Target, the hemin import ATP-binding protein HmuV from Lachnospiraceae (possibly a single domain of it): MSLEVRNISYGYNNETDILSNISFKLEQGEILSLLGPNGTGKTTLLKCINHIISPKCGSISIDGEDVSHMSAKRRAKLIGYVPQYNSAVFPVSVVDTIMMGRVAFSGNKIREADKKVVFDIIEKMELEKFAFKYVNEMSGGERQRVYIARALAQEPQIIILDEPTSSLDMKNQLFTLEIITSLAKEKNLGVLMSIHDLNLAGMFSNRILMLKNSMIFSYGTTNDVITSENIKEVYCVNTKVTNEEEYVHVRLQR

Starting design, a 65-residue minibinder: DDDDDDEMIDLYLKELRYLLKEKGFTDVGDPSQAPKIYKVVKDRFINIGLAGDEKLINKVIKKLK

In silico complex, binder last:
């Protein structure tokens, strides 16, 4: 299963485009991270791919099938989505929240197969102790795992995460990214996520799409894209970038 | 009868009733508020990719009444 984005542009009316001529691919088991300063179109791109908004032109396809021609249920079985914003937290149990991801699969009834999927995910996400607690009683890191679990309950081929580590402390940031990495490998899941922290991107991403001025500035392997030169051009800061062991490390220079 | 048996939709009803009350919608059946209520309900399904399923959205609204 591969996602292909071909020449999409997006903007409001006749104003300057937020996205201009964006093309890239995401393969099964691949972690592709979107980089760029705030306001470069990362969230807009993720919303286009999740069919929340429609691009002005171009196409988005999964295994050659255009997502704009799919039914909502067809898309929901292929793409899981974890938004950045989750501030309104209602008193719904963890099990019920994750079960909500099964709507596209079940007709009118919650089937035993749906329960099996949900409880298997609860185990993988280390949520057993919270299964019957209300989501509004949980920490931000625990809630983030629940929302990822809900997206996984759709049994997707691709998961889209909008800043999945924002507002988390360092421990929960690493735990969340370790889970995402493990799921990509175990389920051969394509992962597309926006991320702010260059070091986290360097540690966890196979490839990078770096945006500047509504366009792709650089696109390729993590080592090829996260360079002192690219960071200077896009973020306007001086850095020293090293490639030690298997990670790209970025050090700010005052 | 078929609407009364939808366990999956029932998961959403408590949350949606709370949300509609919070936004000041006092009568889900009021035709003058129908487009705004539809949007609130539709938006709740964005995160699971089903905001485009009009049959689902209308079924949920019917059960909220």
């Amino acid at each position: 299963m591969s996602l292909e984005v071909r020449n999409i542009s997006y903007g409001y009316n006749n104003e300057t485009d937020i996205l201009s001529n964006i093309s890239f691919k995401l393969e099964q088991g691949e972690i592709l991270s979107l980089l760029g300063p705030n306001g470069t179109g990362k969230t807009t791109l993720l919303k286009c791919i999740n069919h929340i908004i429609s691009p002005k032109c171009g196409s988005i396809s999964i295994d050659g099938e255009d997502v704009s021609h799919m039914s909502a249920k067809r898309r929901a079985k292929l793409i899981g989505y974890v938004p950045q914003y989750n501030s309104a937290v209602f008193p719904v149990s963890v099990v019920d929240t994750i079960m909500m991801g099964r709507v596209a699969f079940s007709g009118n009834k919650i089937r035993e197969a749906d329960k099996k999927v949900v409880f298997d995910i609860i185990e993988k996400m280390e949520l057993e102790k919270f299964a019957f607690k209300y989501v509004n009683e949980m920490s931000g890191g625990e809630r983030q795992r629940v929302y990822i679990a809900r997206a996984l309950a759709q049994e997707p081929q691709i998961i889209i995460l909008d800043e999945p580590t924002s507002s988390l402390d360092m421990k929960n940031q690493l735990f969340t990214l370790e889970i995402i990495t493990s799921l990509a490998k175990e389920k051969n899941l394509g992962v597309l996520m926006s991320i702010h922290d260059l070091n986290l991107a360097g540690m966890f991403s196979n490839r990078i799409l770096m945006l500047k001025n509504s366009m792709i500035f650089s696109y390729g392997t993590t080592n090829d894209v996260i360079t002192s030169e690219n960071i200077k051009e896009v973020y306007c800061v001086n850095t020293k970038v090293t490639n030690e062991e298997e990670y790209v490390h970025v050090r700010l220079q005052r | 009868d078929d609407d009364d048996d939808d366990e999956m939709i029932d998961l959403y009803l408590k949350e949606l009733r709370y949300l509609l009350k919070e936004k000041g919608f006092t009568d889900v059946g009021d035709p003058s508020q129908a487009p705004k209520i539809y949007k609130v309900v539709k938006d709740r399904f964005i995160n699971i990719g089903l905001a485009g399923d009009e049959k689902l959205i209308n079924k949920v609204i019917k059960k909220l009444k």

The site on HmuV combines nonpolar residues (I52, A72, A76, F90, M100, V103, I110) with charged and polar ones (K73, R75, D96, N108, K109, R150). The binder's first helix runs along target F90, M100, V103 and I110, while its second helix and the following loop reach I52, R150 and the helix bearing A72. All structures here are computed, and every statement about binding comes from a prediction, not a measurement. Substitutions are always in the binder, and each mutant is built on and compared with the working design, the best so far.

The first mutant pairs E15Y with L50Y. Binder E15 rests on target F90, and loop residue L50 on target A72, K73, A76, V103 and A104. The pair appears to impair binding severely in the prediction. No reliable pose emerges, so neither tyrosine can be singled out, and the starting design is kept.

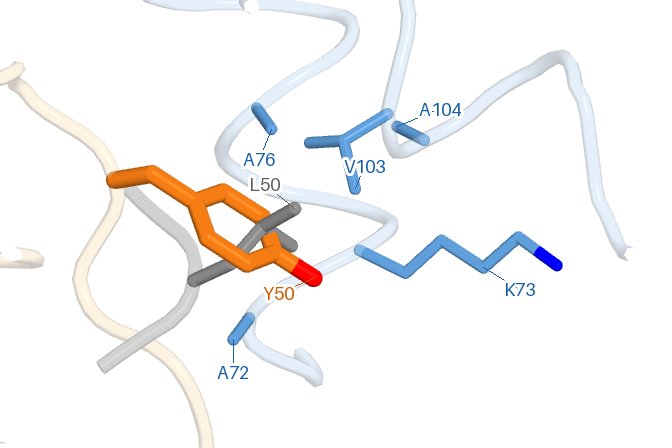
L50Y beside target A72, K73, A76, V103 and A104, with the old side chain gray, the new one orange and target residues blue. Only one of the repeated predictions is pictured each time, with dashes for its possible hydrogen bonds; the description keeps to bonds found in a majority of the models.

Y12F removes the hydroxyl from a first-helix tyrosine that lies against target M100 and V103 and hydrogen bonds to the M100 backbone. With Y12F, the binder may well bind more avidly, as modelled. The ring keeps both neighbors without the hydrogen bond, and binder R44 gains contact with target F90. Burying a hydroxyl in this nonpolar patch probably costs more than its bond repays. Y12F enters the working design.

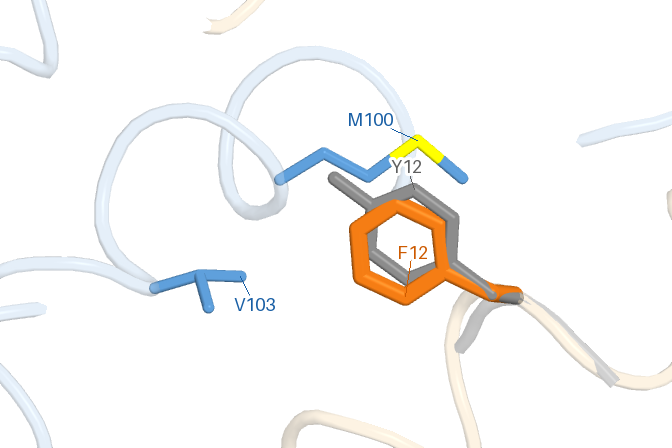
Y12F with target M100 and V103.

E7R comes with D53T. Binder E7 contacts target K109 and I110 and hydrogen bonds to the backbones of N108 and I110, while D53 only grazes target A72 and K73. For this variant, predicted affinity declines sharply, and it is dropped. The model cannot place the binder with confidence. Reversing the charge beside target K109 is a plausible cause, though D53T may contribute.

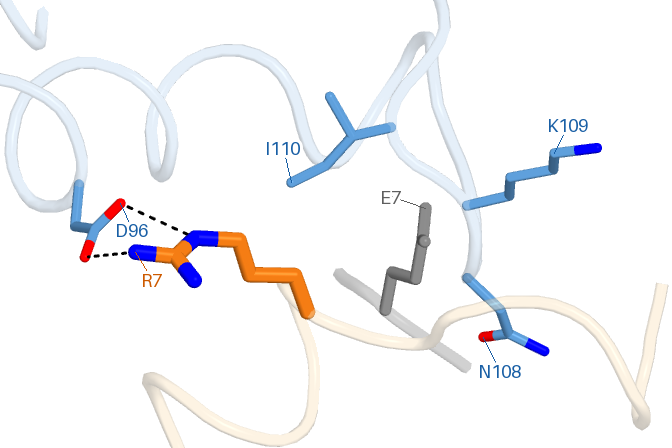
E7R with target D96, N108, K109 and I110.

D53E lengthens the loop acid at the edge of target A72 and K73. With D53E, the binder is predicted to grip the target worse, so D53 stays. The glutamate does settle against both residues and bonds to the K73 backbone, but binder L50 loses target A72 and binder L56 loses target V103. The new polar contact may come at the expense of nonpolar packing.

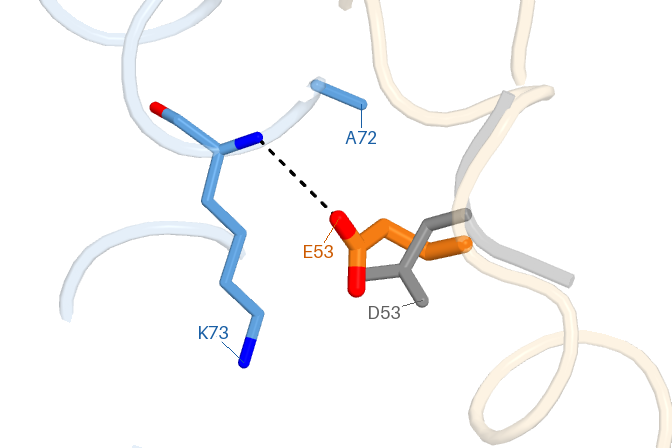
D53E with target A72 and K73.

The next mutant combines L50Y and L56Y. Binder L50 sits on target A72, K73, A76 and V103, and L56, in the third helix, also touches V103. Given both substitutions, computed binding rises. Y50 adds target A104, Y56 keeps V103, and binder N47 gains a backbone hydrogen bond to target R150. The larger rings may cover this surface more fully, although their shares cannot be separated. Tyrosine evidently fits at position 50, which casts suspicion on E15Y in the first mutant. Both tyrosines are carried forward.

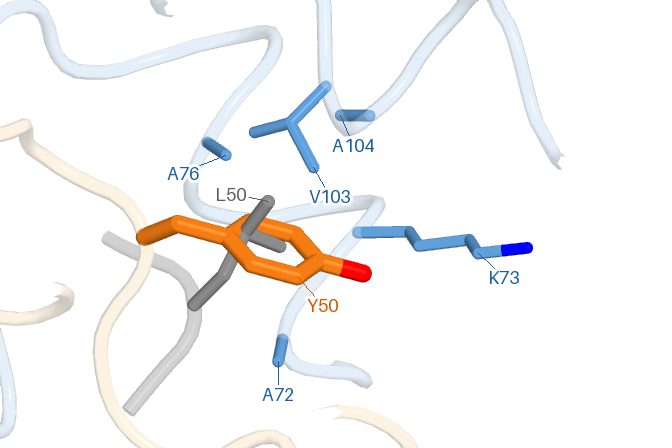
L50Y with target A72, K73, A76, V103 and A104.

I46L moves the branch point of a second-helix side chain that leans on target I52. It makes predicted binding weaker and is not kept. The leucine merely brushes target I52 and Y81, and the backbone hydrogen bonds from binder N47 to target R150 and binder G49 to target Q154 disappear. Isoleucine's shape probably helps seat this stretch of backbone.

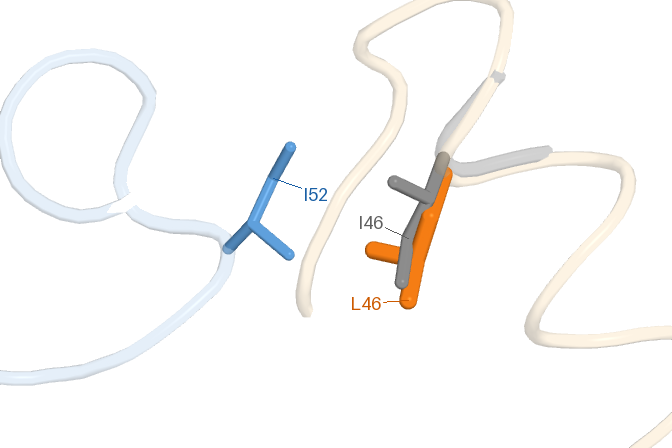
I46L with target I52.

D4E and E54A alter binder residues that have no lasting contact with the target. Together they appear to have no effect on modelled binding. Neither new side chain engages the target, as suits positions outside the interface, and the working design is unchanged.

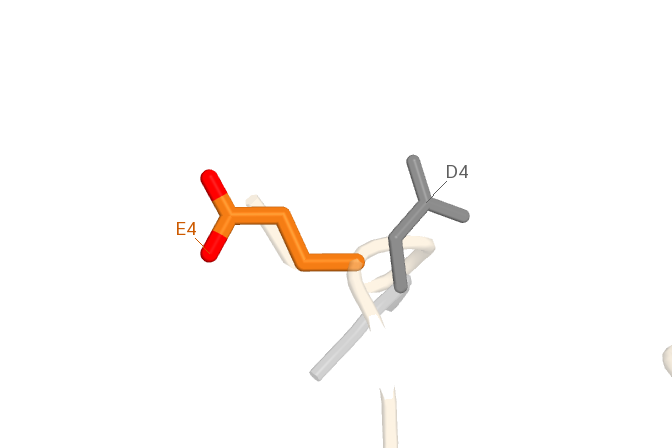
D4E, with no target residue close enough to draw.

I9V is paired with D53E. Binder I9, in the first helix, has no regular target partner, and D53 skims target A72. With this pair, the binder may well bind less avidly, according to the model. V9 stays clear and E53 still only skims A72. Binder D5 gains a salt bridge to target K109, but binder E15 and R44 both leave target F90, perhaps the greater loss. Neither substitution is adopted here.

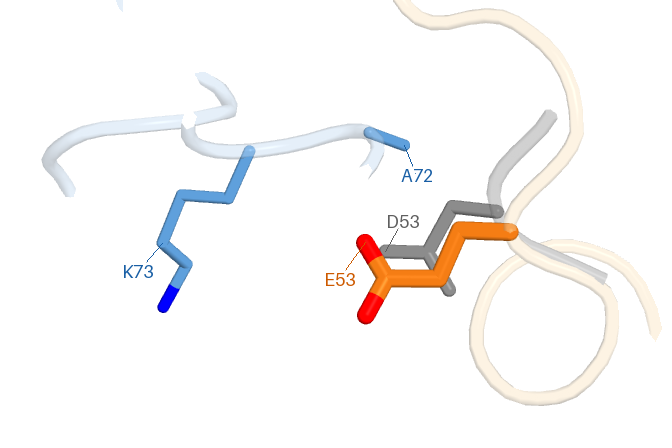
D53E with target A72 and K73.

D53E is then tried alone on the current working design, where D53 lightly touches target A72. For the D53E variant, predicted affinity declines, and it is set aside. The longer side chain gains no hold, and binder N47 loses its bond to target R150. D53E could therefore account for the previous result without I9V.

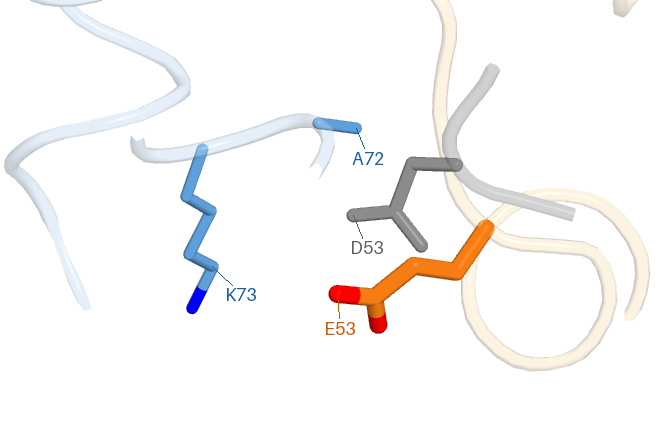
D53E alone, with target A72 and K73.

I46L now accompanies Y50L. Binder I46 contacts target I52, and Y50 spans target A72, K73, A76, V103 and A104. With these two, the binder is expected to grip worse, and both are discarded. L46 keeps I52, but L50 loses A76 and A104, and the N47 bond to target R150 goes. Since I46L is unfavorable alone, the cost of removing the ring remains uncertain.

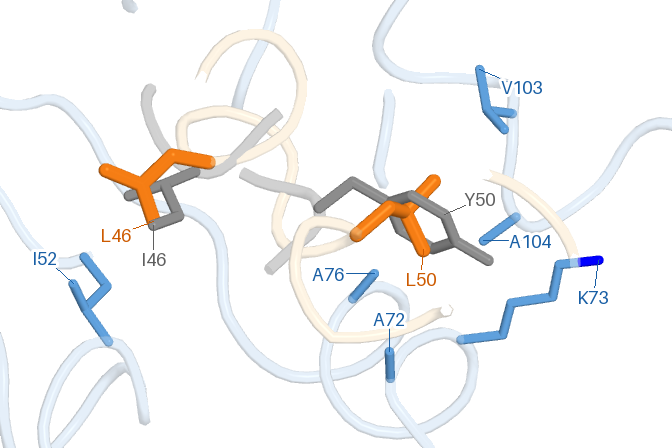
Y50L and I46L with target I52, A72, K73, A76, V103 and A104.

D2N and A51W change two loop residues. Binder D2 grazes target N108, and A51 lies loosely against target N50, I52, A72 and R75. Given the pair, computed binding drops, so it is not retained. N2 makes no steady contact. W51 reaches target R75 and bonds to the target H51 backbone, but the binder's backbone bonds to R150 and Q154 vanish and Y50 leaves target K73. The bulky indole may displace the loop, though its effect is not isolated.

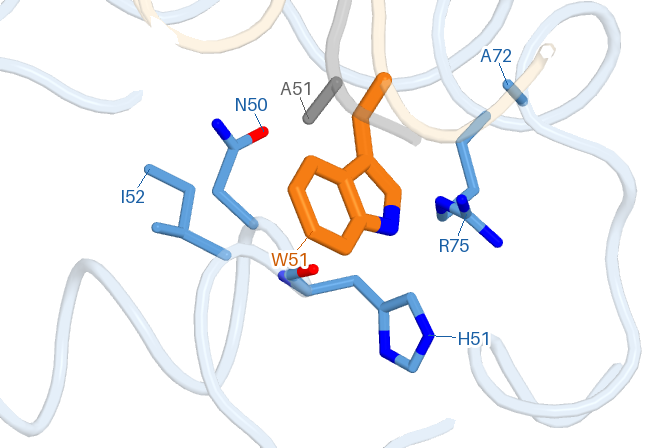
A51W with target N50, H51, I52, A72 and R75.

A51P places proline at that same lightly touching position. It makes predicted binding much weaker, and alanine stays. P51 has no stable target contact, binder N47 leaves target P83, and the backbone bonds to target R150 and Q154 are lost. Proline restricts the backbone and lacks an amide hydrogen, so it probably distorts the loop.

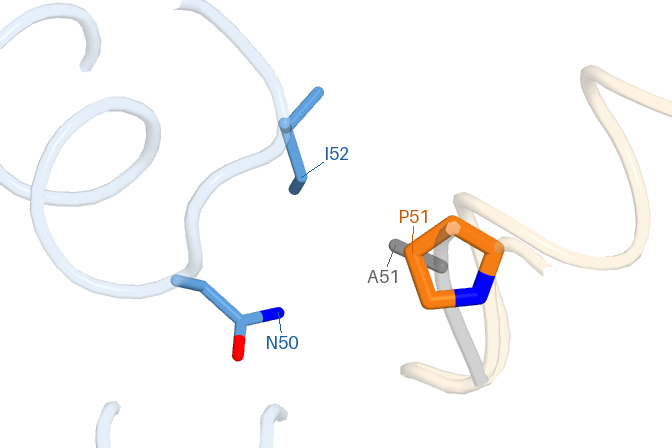
A51P with target N50 and I52.

I9V returns alongside R44H. Binder I9 is off the interface, while R44 touches target F90 and sits near the like charge of target R150. The pair appears to improve predicted binding. H44 keeps F90 without the charge conflict, binder L11 gains target M100, and binder K14 forms a salt bridge with target D96. Relief of repulsion by a mostly neutral histidine is the likeliest reason, since V9 makes no contact, but R44H is not tested alone. Both join the working design.

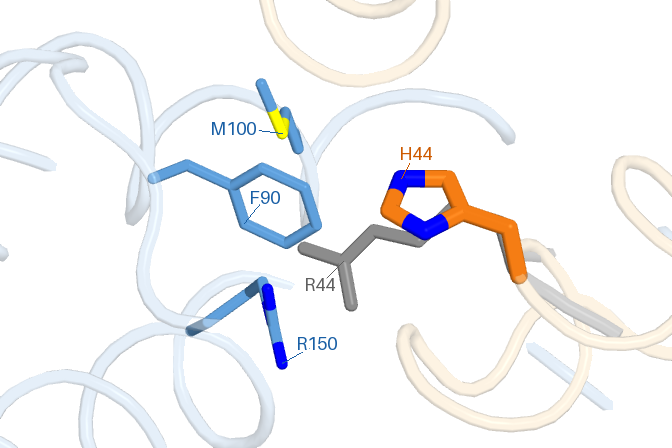
R44H with target F90, M100 and R150.

Y18F and Y50I replace two tyrosines. Binder Y18 lies on target F90 and P91, and Y50 on target A72, K73, A76 and V103. With both, the modelled binder may well bind far less avidly, so the tyrosines remain. F18 keeps its partners, whereas I50 shifts to target M100 and V103, and the K14 salt bridge breaks. Losing the ring's reach toward the A72 helix seems the likelier cause, though Y18F cannot be cleared.

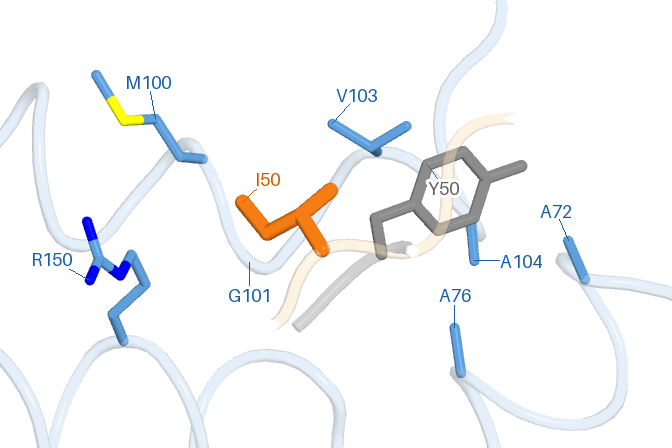
Y50I with target A72, A76, M100, V103, A104 and R150.

I48E is combined with A51I. Binder I48 rests against target R150, and A51 makes a backbone hydrogen bond to target R75. For this variant, predicted affinity declines steeply, and it is rejected. E48 forms a salt bridge with R150, but I51 moves to target V103 and A104, Y50 loses target A72, and the K14 salt bridge goes. The loop seems to slip out of place, and either substitution could be responsible.

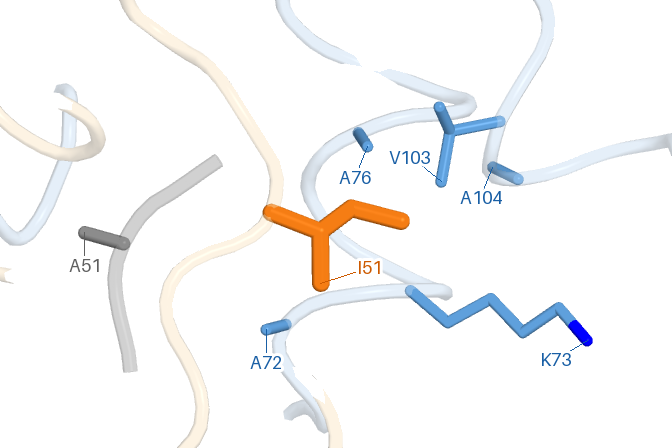
A51I with target A72, K73, A76, V103 and A104, the old binder laid onto the new pose.

F12Y puts the hydroxyl back on the ring that lies against target M100 and V103. With F12Y, the binder is predicted to grip worse, so F12 stays. The hydrogen bond to the M100 backbone returns with the same packing partners, supporting the inference that this spot prefers a wholly nonpolar ring.

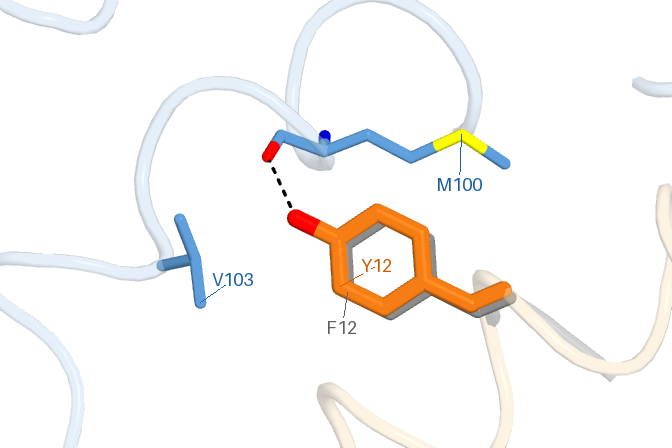
F12Y with target M100 and V103.

The best design carries I9V, Y12F, R44H, L50Y and L56Y. It is predicted to bind far better than the start, with a confidently modelled interface.

Final design: DDDDDDEMVDLFLKELRYLLKEKGFTDVGDPSQAPKIYKVVKDHFINIGYAGDEKYINKVIKKLK

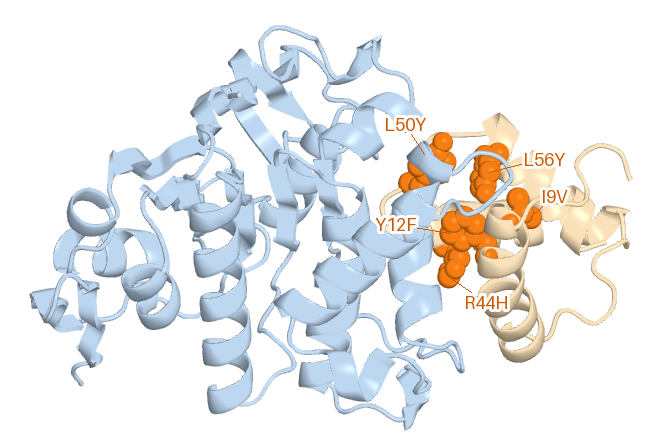
The final complex, target pale blue and binder pale orange, with side chains that differ from the start as orange spheres.

The predictions favor a nonpolar core over target M100 and V103, supplied by binder M8, L11 and F12, with phenylalanine preferred to tyrosine at 12. They favor tyrosines at 50 and 56 as a pair, Y50 bridging from target V103 to the A72 helix. Target F90 is covered by binder E15, Y18, L19 and H44, and a largely uncharged residue at 44 seems to suit the nearby target R150. Isoleucine at 46 fits against target I52, and binder I48 rests on R150. At the rim, the best design keeps binder E7 on the target's N108 to I110 loop and K14 beside target D96.

The predictions disfavor leucine at 46, proline at 51 and glutamate at 53. Bulk at 51, tyrosine at 15, arginine at 7, glutamate at 48 and isoleucine at 50 are also suspect, though each is seen only with another substitution. An added hydrogen bond or salt bridge is no assurance of better predicted binding here, especially when the loop around binder position 50 is disturbed.